The target is a phage head-tail adapter protein, a component of the junction between a bacteriophage's head and its tail. The site of interest is a stretch of β-strand and the loop beside it, and the binder is a 124-residue nanobody.

Target sequence: MMAFNLLKPTSNGENELGQEIFEYKQVAVFLGYMDMLDGSESTDKLANIADSTHVILTKDRTVNAEIEDKIEVNGKTYEVTYVDDPVNIGHHLEIYVKGAH

Starting nanobody: EVQLVESGGGVVQPGGSLRLSCAASGFTFSDYFMEWVRQAPGKGPEWVSSIIPGGDVTLYADSVKGRFTISRDNSKNTLYLQMNSLRPEDTALYYCARGLPGVLFLDGSGAEYSSQGTLVTVSS

Folding the sequences together gives this model.
């Protein structure tokens, strides 16, 4: 069981070219497990799952992770690529992430 | 019945220290995130600090980081807040809150607060 920091992009004004600047801020901490993906995920799913390196499993479905959020754990930061809430439910979210950097 | 009873507040000079306690009953304390929230006179509630069920991950508002330490003793069903280097702006009514079992939202969503709190006054 690991603790994960959920970070969401927040607008932080514009640069000199008028482009919006985003700053990631921590909005939640949630408990779960992280597993490494082995690359066998179906290509019939969203392309974002194919790019993912890890999946995070959490029992708390109130975690509001969204694509392009970041998750920090053990000093490493991951980008959320997909969130799956299995239809037969209510027990787990599956949060697919890819390693940043 | 969920009960949260704070103690340890008082009057202290700037730069001083206080240790707050929150005795919990009526639920399985070790299953929940726990939080401290404060409300200064004439202001809305401000989240101060939170701690996970296991006690090894803690979070702090920027205004208190480095000065306050949250801790818990699950064998005694007690939450603590050690407050050092107190400033006049720390003057507030401090509440403990029972968070959620598996997630903490830093805006305080889902938390159940005590009704009383303990008053901390920092003045010269």
């Amino acid at each position: 069981m690991m603790a994960f920091n959920l970070l969401k992009p927040t607008s932080n004004g514009e640069n000199e070219l008028g482009q919006e600047i985003f700053e990631y801020k921590q909005v939640a901490v949630f408990l779960g497990y992280m597993d490494m993906l082995d690359g066998s995920e179906s290509t019939d799913k969203l392309a974002n799952i194919a790019d993912s390196t890890h999946v995070i499993l959490t029992k708390d479905r109130t975690v509001n992770a969204e694509i392009e959020d970041k998750i920090e754990v053990n000093g490493k930061t991951y980008e959320v690529t997909y969130v799956d809430d299995p239809v037969n439910i209510g027990h787990h979210l599956e949060i697919y992430v890819k390693g940043a950097h | 019945e969920v009960q949260l009873v704070e103690s340890g507040g008082g009057v202290v000079q700037p730069g001083g220290s206080l240790r707050l306690s929150c005795a919990a009953s009526g639920f399985t304390f070790s299953d929940y995130f726990m939080e401290w929230v404060r409300q200064a006179p004439g202001k809305g509630p401000e989240w101060v600090s939170s701690i996970i069920p296991g006690g090894d991950v803690t979070l702090y508002a920027d205004s208190v980081k480095g000065r306050f330490t949250i801790s818990r003793d699950n064998s005694k069903n007690t939450l603590y807040l050690q407050m050092n280097s107190l400033r006049p702006e720390d003057t507030a009514l401090y509440y403990c809150a029972r968070g959620l079992p598996g997630v903490l939202f830093l805006d305080g969503s889902g938390a159940e607060y005590s009704s009383q709190g303990t008053l901390v006054t920092v003045s010269s």

Every structure and binding effect described here is computed, and none is measured. Numbering runs sequentially along each chain and follows no antibody scheme, and residues belong to the binder unless marked as the target's. Each design is compared with the reference, meaning the best design so far, which at first is the starting nanobody.

In the starting model, the backbones of G102, L104 and L106 hydrogen-bond to those of target L31, V29 and V27, much as neighbouring strands pair in a sheet. Between them, V103 rests against target F30, D60 and V63, and F105 against target A28 and T62. F33, P53 and L59 add contacts around target V29 and L31.

Q: Is the predicted effect of L59→H + L104→I on affinity enhancing, neutral or detrimental?

A: Detrimental. In the reference, L59 leans on target V29 while L104 pairs with that residue's backbone. The variant cannot be placed reliably, so its contacts are unknown. A more polar histidine may suit the valine less well, but either substitution could be responsible.

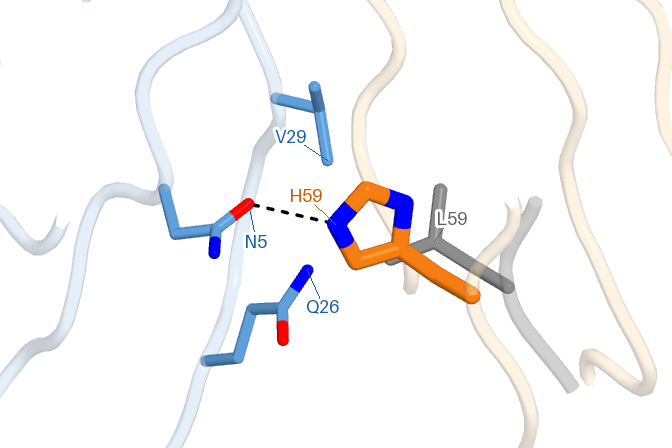
L59→H near target N5, Q26 and V29, with the old side chain in gray, the new one in orange and target residues in blue. The close-ups each come from a single predicted structure, whose polar contacts are dashed; some don't hold up in repeat predictions, and the text doesn't count them.

Q: Does V103→G + G108→S weaken or strengthen modelled binding?

A: It weakens it greatly. V103 fills the space among target F30, D60 and V63, whereas G108 has no lasting contact. No dependable pose emerges for the variant. Losing the valine side chain is the likelier cause, though this pair cannot establish that.

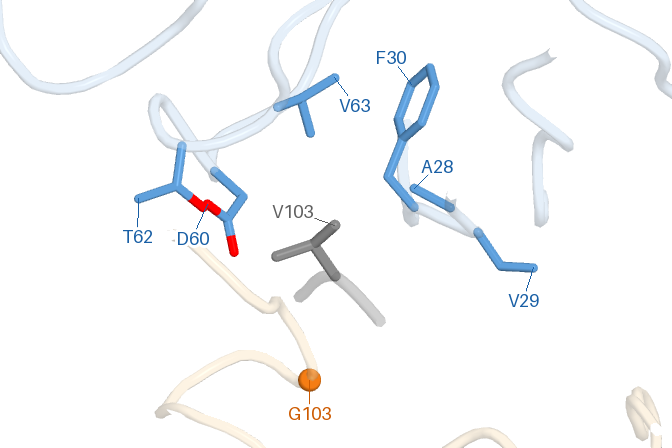
V103→G laid onto the reference pose, near target F30, D60 and V63.

Q: Is L104→V harmful or helpful?

A: Helpful, according to the prediction. The backbone hydrogen bond with target V29 remains, and the valine also nestles against that residue, which the leucine does not. Valine branches at its β-carbon and favors an extended backbone, so it plausibly suits this strand pairing. This design becomes the reference.

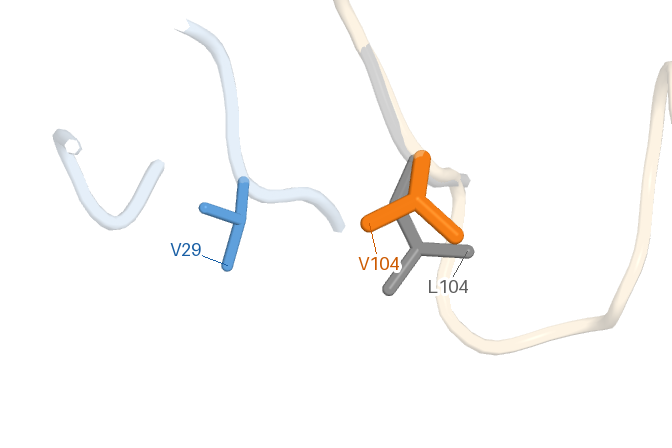
L104→V beside target V29.

Q: I52→D + G102→N: keep or toss, binding-wise?

A: Keep; predicted binding improves. N102 retains the backbone pairing with target L31 and lies against target D60, although the glycine's backbone hydrogen bond to that aspartate is gone. D52 grazes target L31, where I52 has no steady contact. The added surface at 102 may explain the gain, but the substitutions are not tested apart. Both carry forward.

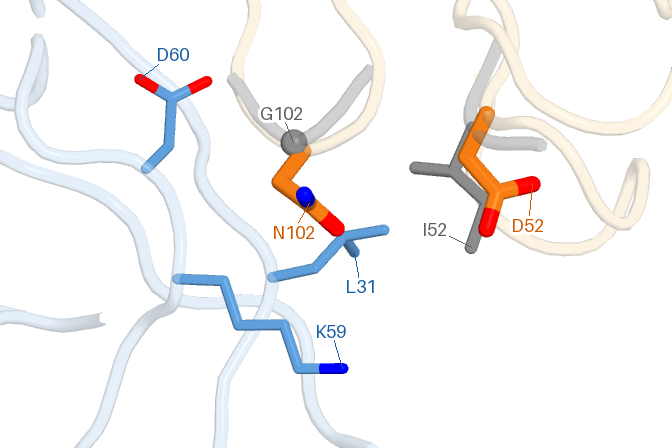
G102→N and I52→D with target L31, K59 and D60.

Q: If we swap in V104→I + L106→T, does the binder hold onto the target any differently?

A: Yes, it is expected to lose much of its hold. Both backbone pairings survive, but I104 lacks the valine's packing against target V29. T106 still touches target Q26 and V27 and adds hydrogen bonds to their backbone. Those bonds apparently fail to make up for a poorer fit at one or both positions.

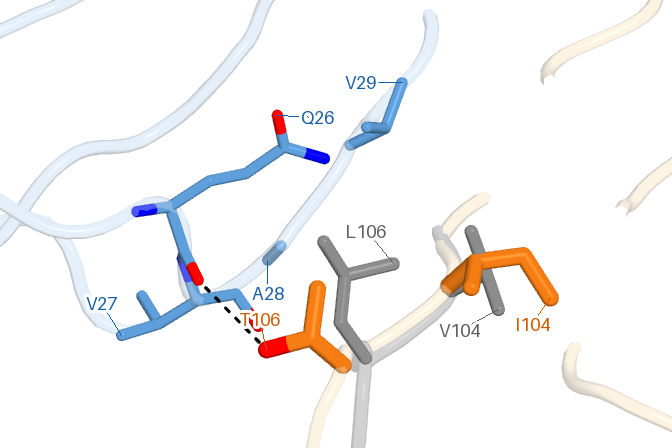
L106→T and V104→I along target Q26 to V29.

Q: How does F105→Y classify for computed affinity: enhancing, neutral or detrimental?

A: Neutral. Either ring sits against target A28. Tyrosine exchanges packing with target T62 for hydrogen bonds to the backbone of target T62 and N64, which may only repay the cost of taking its hydroxyl out of water. The reference keeps F105.

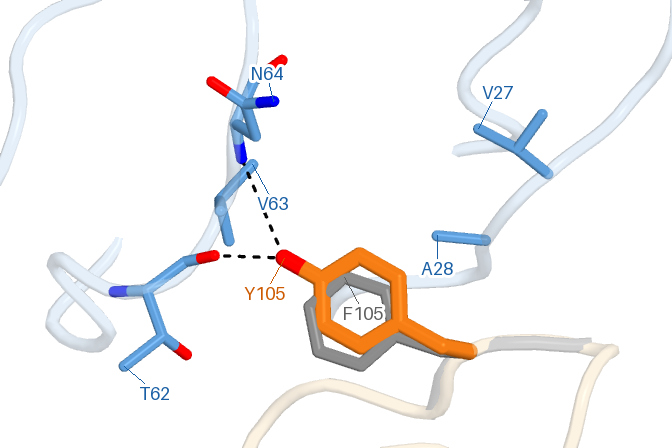
F105→Y near target A28, T62 and N64.

Q: Does D52→W + V103→Y weaken or strengthen binding to the target?

A: It weakens predicted binding sharply. D52 only brushes target L31, but V103 is closely surrounded by target F30, D60 and V63. Both replacements are much bulkier, and the variant has no convincing placement. Crowding is a reasonable guess, particularly at 103.

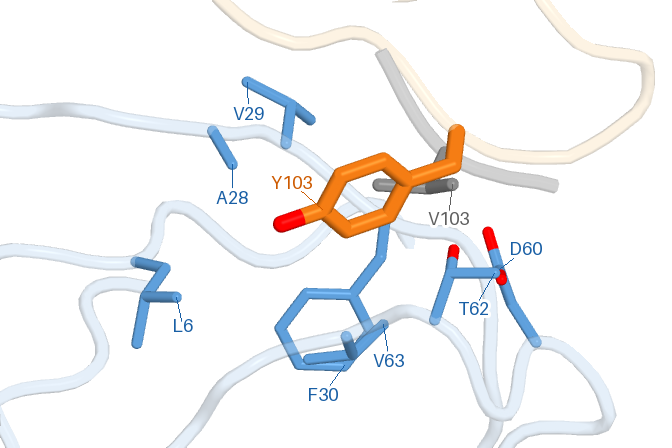
V103→Y among target F30, D60, T62 and V63.

Q: Is D52→A + F105→Y harmful or helpful?

A: Neither, in the model. Alanine skims target L31 just as aspartate does, and Y105 again hydrogen-bonds to the backbone of target T62 and N64. N102 also gains a backbone hydrogen bond to target D60. Since the tyrosine alone is neutral, the charge at 52 appears dispensable. The reference is unchanged.

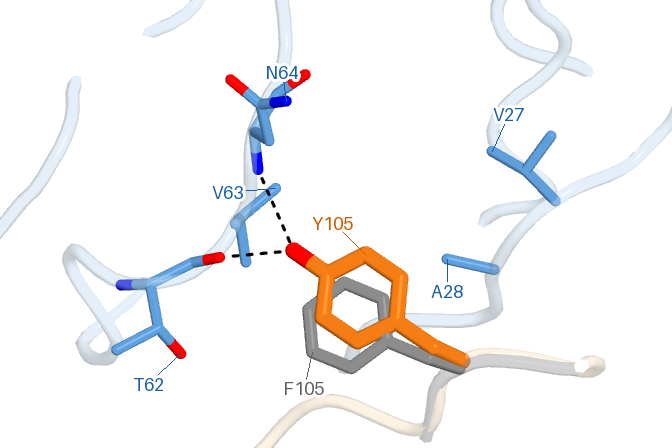
F105→Y with target V27, A28, T62 and N64.

Q: L100→Q: keep or toss, as far as binding goes?

A: Either; computed binding is about the same. The leucine makes glancing contact with target D60 and T62, and the glutamine hydrogen-bonds to target T62. At the rim of an interface, water can probably supply an equally good partner, leaving little to gain. L100 stays.

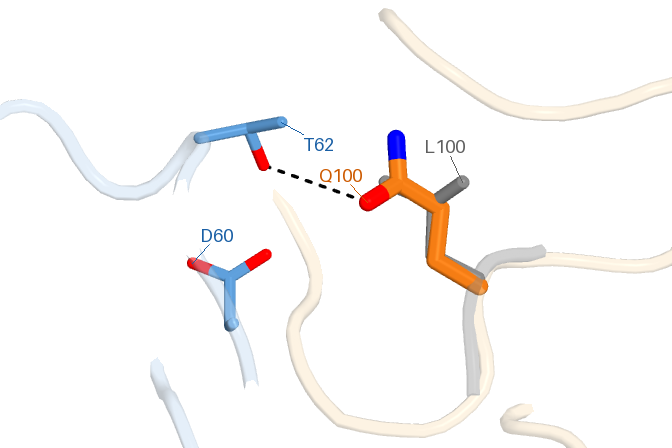
L100→Q beside target D60 and T62.

Q: With F33→V + V103→I swapped in, does the binder hold on any differently?

A: Yes, its predicted hold is far weaker. V33 no longer reaches target L31 as the phenylalanine does. I103 keeps target F30 and V63 but trades target D60 for A28, and neighbouring V104 loses its packing against target V29. The missing ring, the larger residue at 103, or both could be to blame.

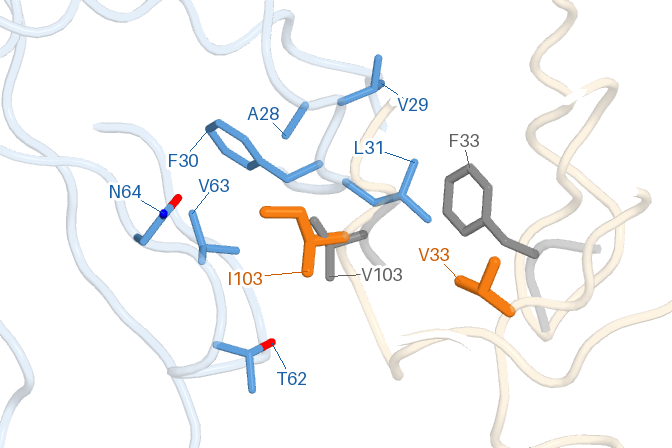
V103→I and F33→V near target A28, F30, L31 and V63.

Q: Is the modelled effect of P53→G + V104→T on affinity enhancing, neutral or detrimental?

A: Enhancing. G53 gives up a faint contact with target L31, and T104 keeps the backbone bond to target V29 without the valine's packing. Meanwhile, N102 gains a backbone hydrogen bond to target D60. That bond also appears in a neutral design, so the contacts do not fully explain the gain. Threonine preserves β-branching, and glycine may let its loop relax. Both substitutions enter the reference.

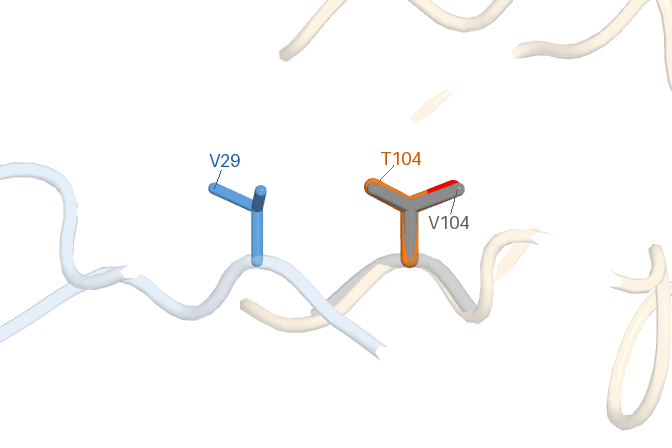
V104→T beside target V29.

Q: Does L59→F weaken or strengthen predicted binding?

A: It weakens it. Phenylalanine meets target V29 as leucine does, but nearby V57 loses its contact with target A3. The larger ring may prop this part of the binder away from the target.

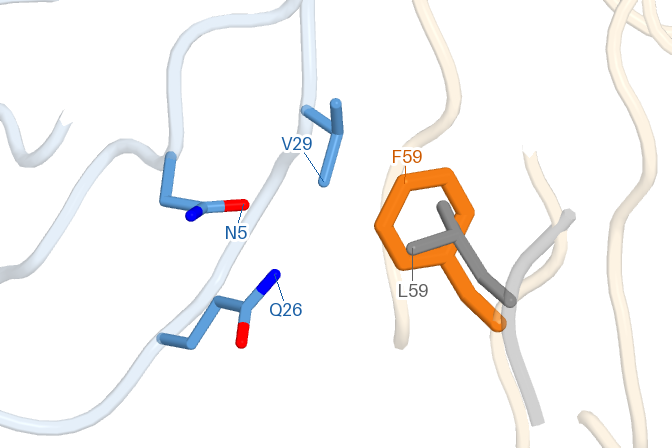
L59→F near target N5, Q26 and V29.

Q: Is V103→G on its own harmful or helpful?

A: Very harmful, the prediction suggests. Glycine leaves no side chain to sit among target F30, D60 and V63, and the model finds no trustworthy arrangement of the complex. This time the loss belongs to position 103 alone, probably through an unfilled hollow and a floppier backbone.

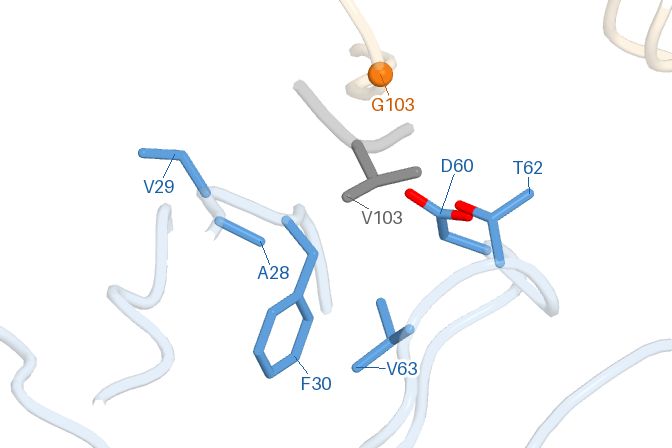
V103→G with target F30, D60 and V63.

Q: N102→Q + T104→N: keep or toss, binding-wise?

A: Toss; expected binding is far worse. In the reference, these positions pair with the backbone of target L31 and V29, and N102 also engages target D60. The variant's position is too uncertain to read contacts from. Glutamine adds length at 102 and asparagine removes β-branching at 104, either of which might unsettle the pairing.

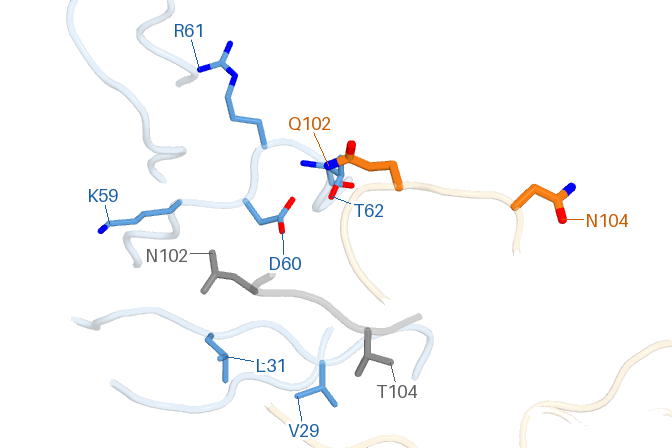
N102→Q and T104→N laid onto the reference pose, near target V29, L31 and D60.

Q: If we swap in L106→D, does the binder's grip on the target change?

A: Yes, the modelled grip is much poorer. L106 lies along target Q26 and V27 and pairs with the latter's backbone, while the variant yields no reliable pose. Aspartate is short, charged and a poor strand former, so it likely compromises both the packing and the pairing.

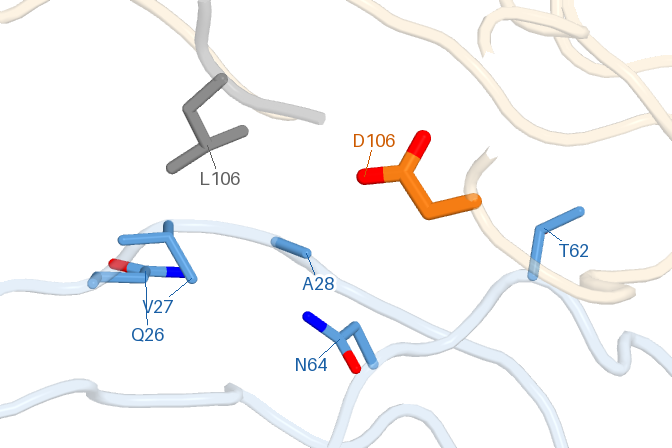
L106→D laid onto the reference pose, near target Q26, V27 and A28.

Q: How does T104→V + L106→R classify for predicted affinity: enhancing, neutral or detrimental?

A: Detrimental. V104 regains packing against target V29, and R106 keeps the leucine's contacts while adding a hydrogen bond to target Q26. However, N102 loses its backbone bond to target D60. The contacts alone do not account for the decline. Arginine's long aliphatic stem may partly stand in for leucine, which would explain a milder loss than with aspartate.

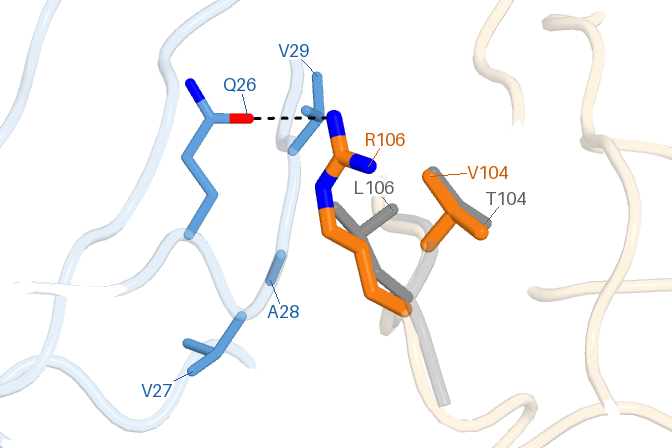
L106→R and T104→V along target Q26 to V29.

Q: Does F33→R + P101→K weaken or strengthen the interaction?

A: It weakens it severely, as computed. F33 covers target L31, and P101 lightly touches target L31 and D60. No clear binding mode is found for the variant. Placing a charge by the target's leucine could be costly, as could losing proline's rigidity just before the paired segment.

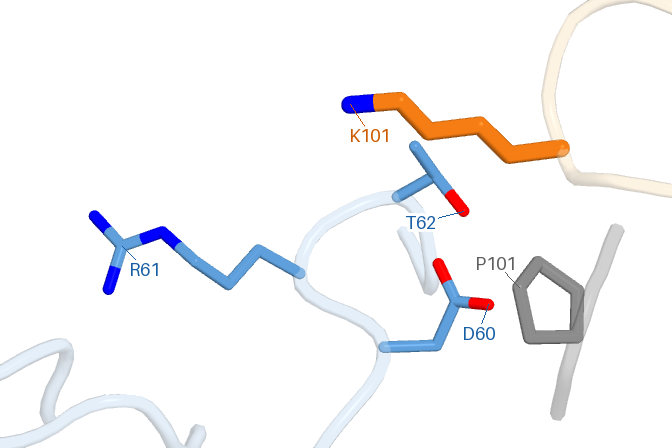
P101→K laid onto the reference pose, near target D60, R61 and T62.

Q: Is T104→S harmful or helpful?

A: Harmful to predicted binding, and by a wide margin. The pose shifts, and S104 loses the backbone bond to target V29. N102 lets go of target D60, and V103 parts from target V63. Serine lacks only a methyl group of threonine, which suggests that β-branching here holds the whole segment in shape.

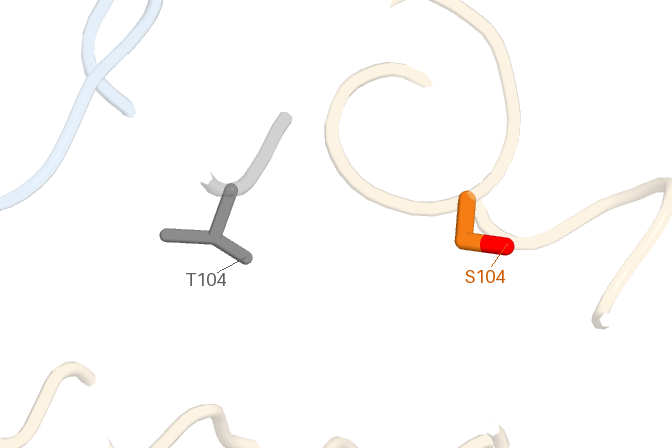
T104→S, with the reference binder laid onto the variant's pose and no target residue drawn.

Q: V103→Y + L106→Q: keep or toss, for binding?

A: Toss; computed binding worsens greatly. The pair replaces the valine that meets target F30, D60 and V63 and the leucine that meets target Q26 and V27, and the resulting complex is poorly defined. Tyrosine may be too large and glutamine too polar, but their shares cannot be separated.

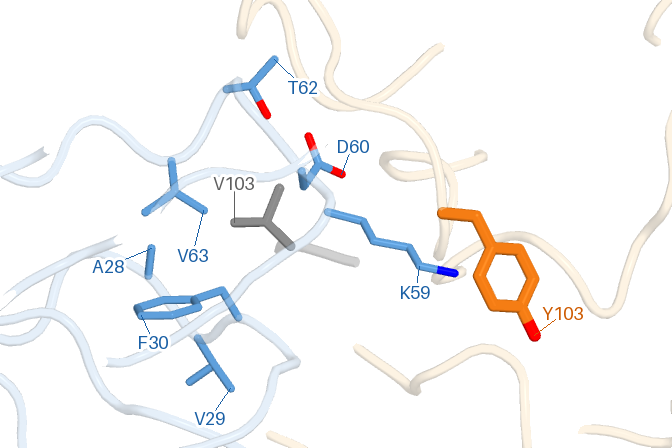
V103→Y laid onto the reference pose, near target F30, D60 and V63.

The best design overall is the reference established by P53→G + V104→T. Relative to the start it carries I52→D + P53→G + G102→N + L104→T. Its predicted binding is far better than the starting nanobody's, with moderate confidence in the modelled interface.

Final nanobody: EVQLVESGGGVVQPGGSLRLSCAASGFTFSDYFMEWVRQAPGKGPEWVSSIDGGGDVTLYADSVKGRFTISRDNSKNTLYLQMNSLRPEDTALYYCARGLPNVTFLDGSGAEYSSQGTLVTVSS

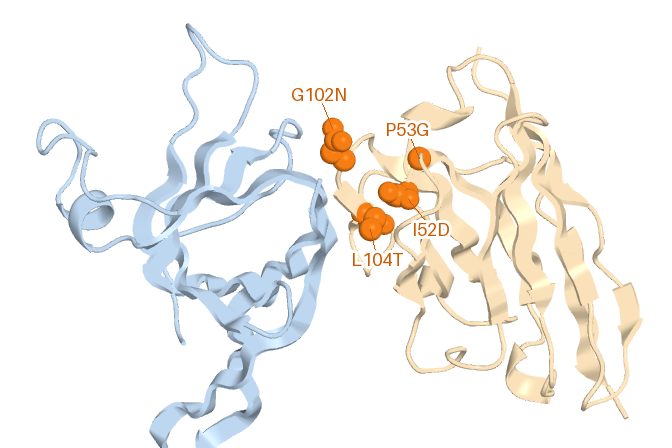
The whole final complex, with the target in pale blue, the binder in pale orange and the side chains that differ from the start as orange spheres.

For this target, the predictions favor a binder that lays residues 102 to 106 along the target strand, pairing with the backbone of target L31, V29 and V27. Position 103 does best as valine, fitted against target F30, D60 and V63. Position 104 favors a small β-branched residue: valine beats leucine, and threonine far outperforms serine. An aromatic ring at 105, phenylalanine or tyrosine, covers target A28, and leucine at 106 suits target Q26 and V27. Asparagine at 102 adds contact with target D60, though its benefit is seen only alongside another substitution.

Around that segment, the favored design keeps F33 on target L31, L59 on target V29 and V57 on target A3, while positions 52 and 100 tolerate modest changes. The predictions argue against glycine at 103, serine at 104, aspartate at 106 and phenylalanine at 59. Paired substitutions also cast doubt on larger residues at 103, isoleucine or asparagine at 104, other polar residues at 106 and removing the ring at 33. Extra side-chain hydrogen bonds bring no evident gain, so the modelled preference is for a well-shaped strand with closely fitting, mostly nonpolar side chains.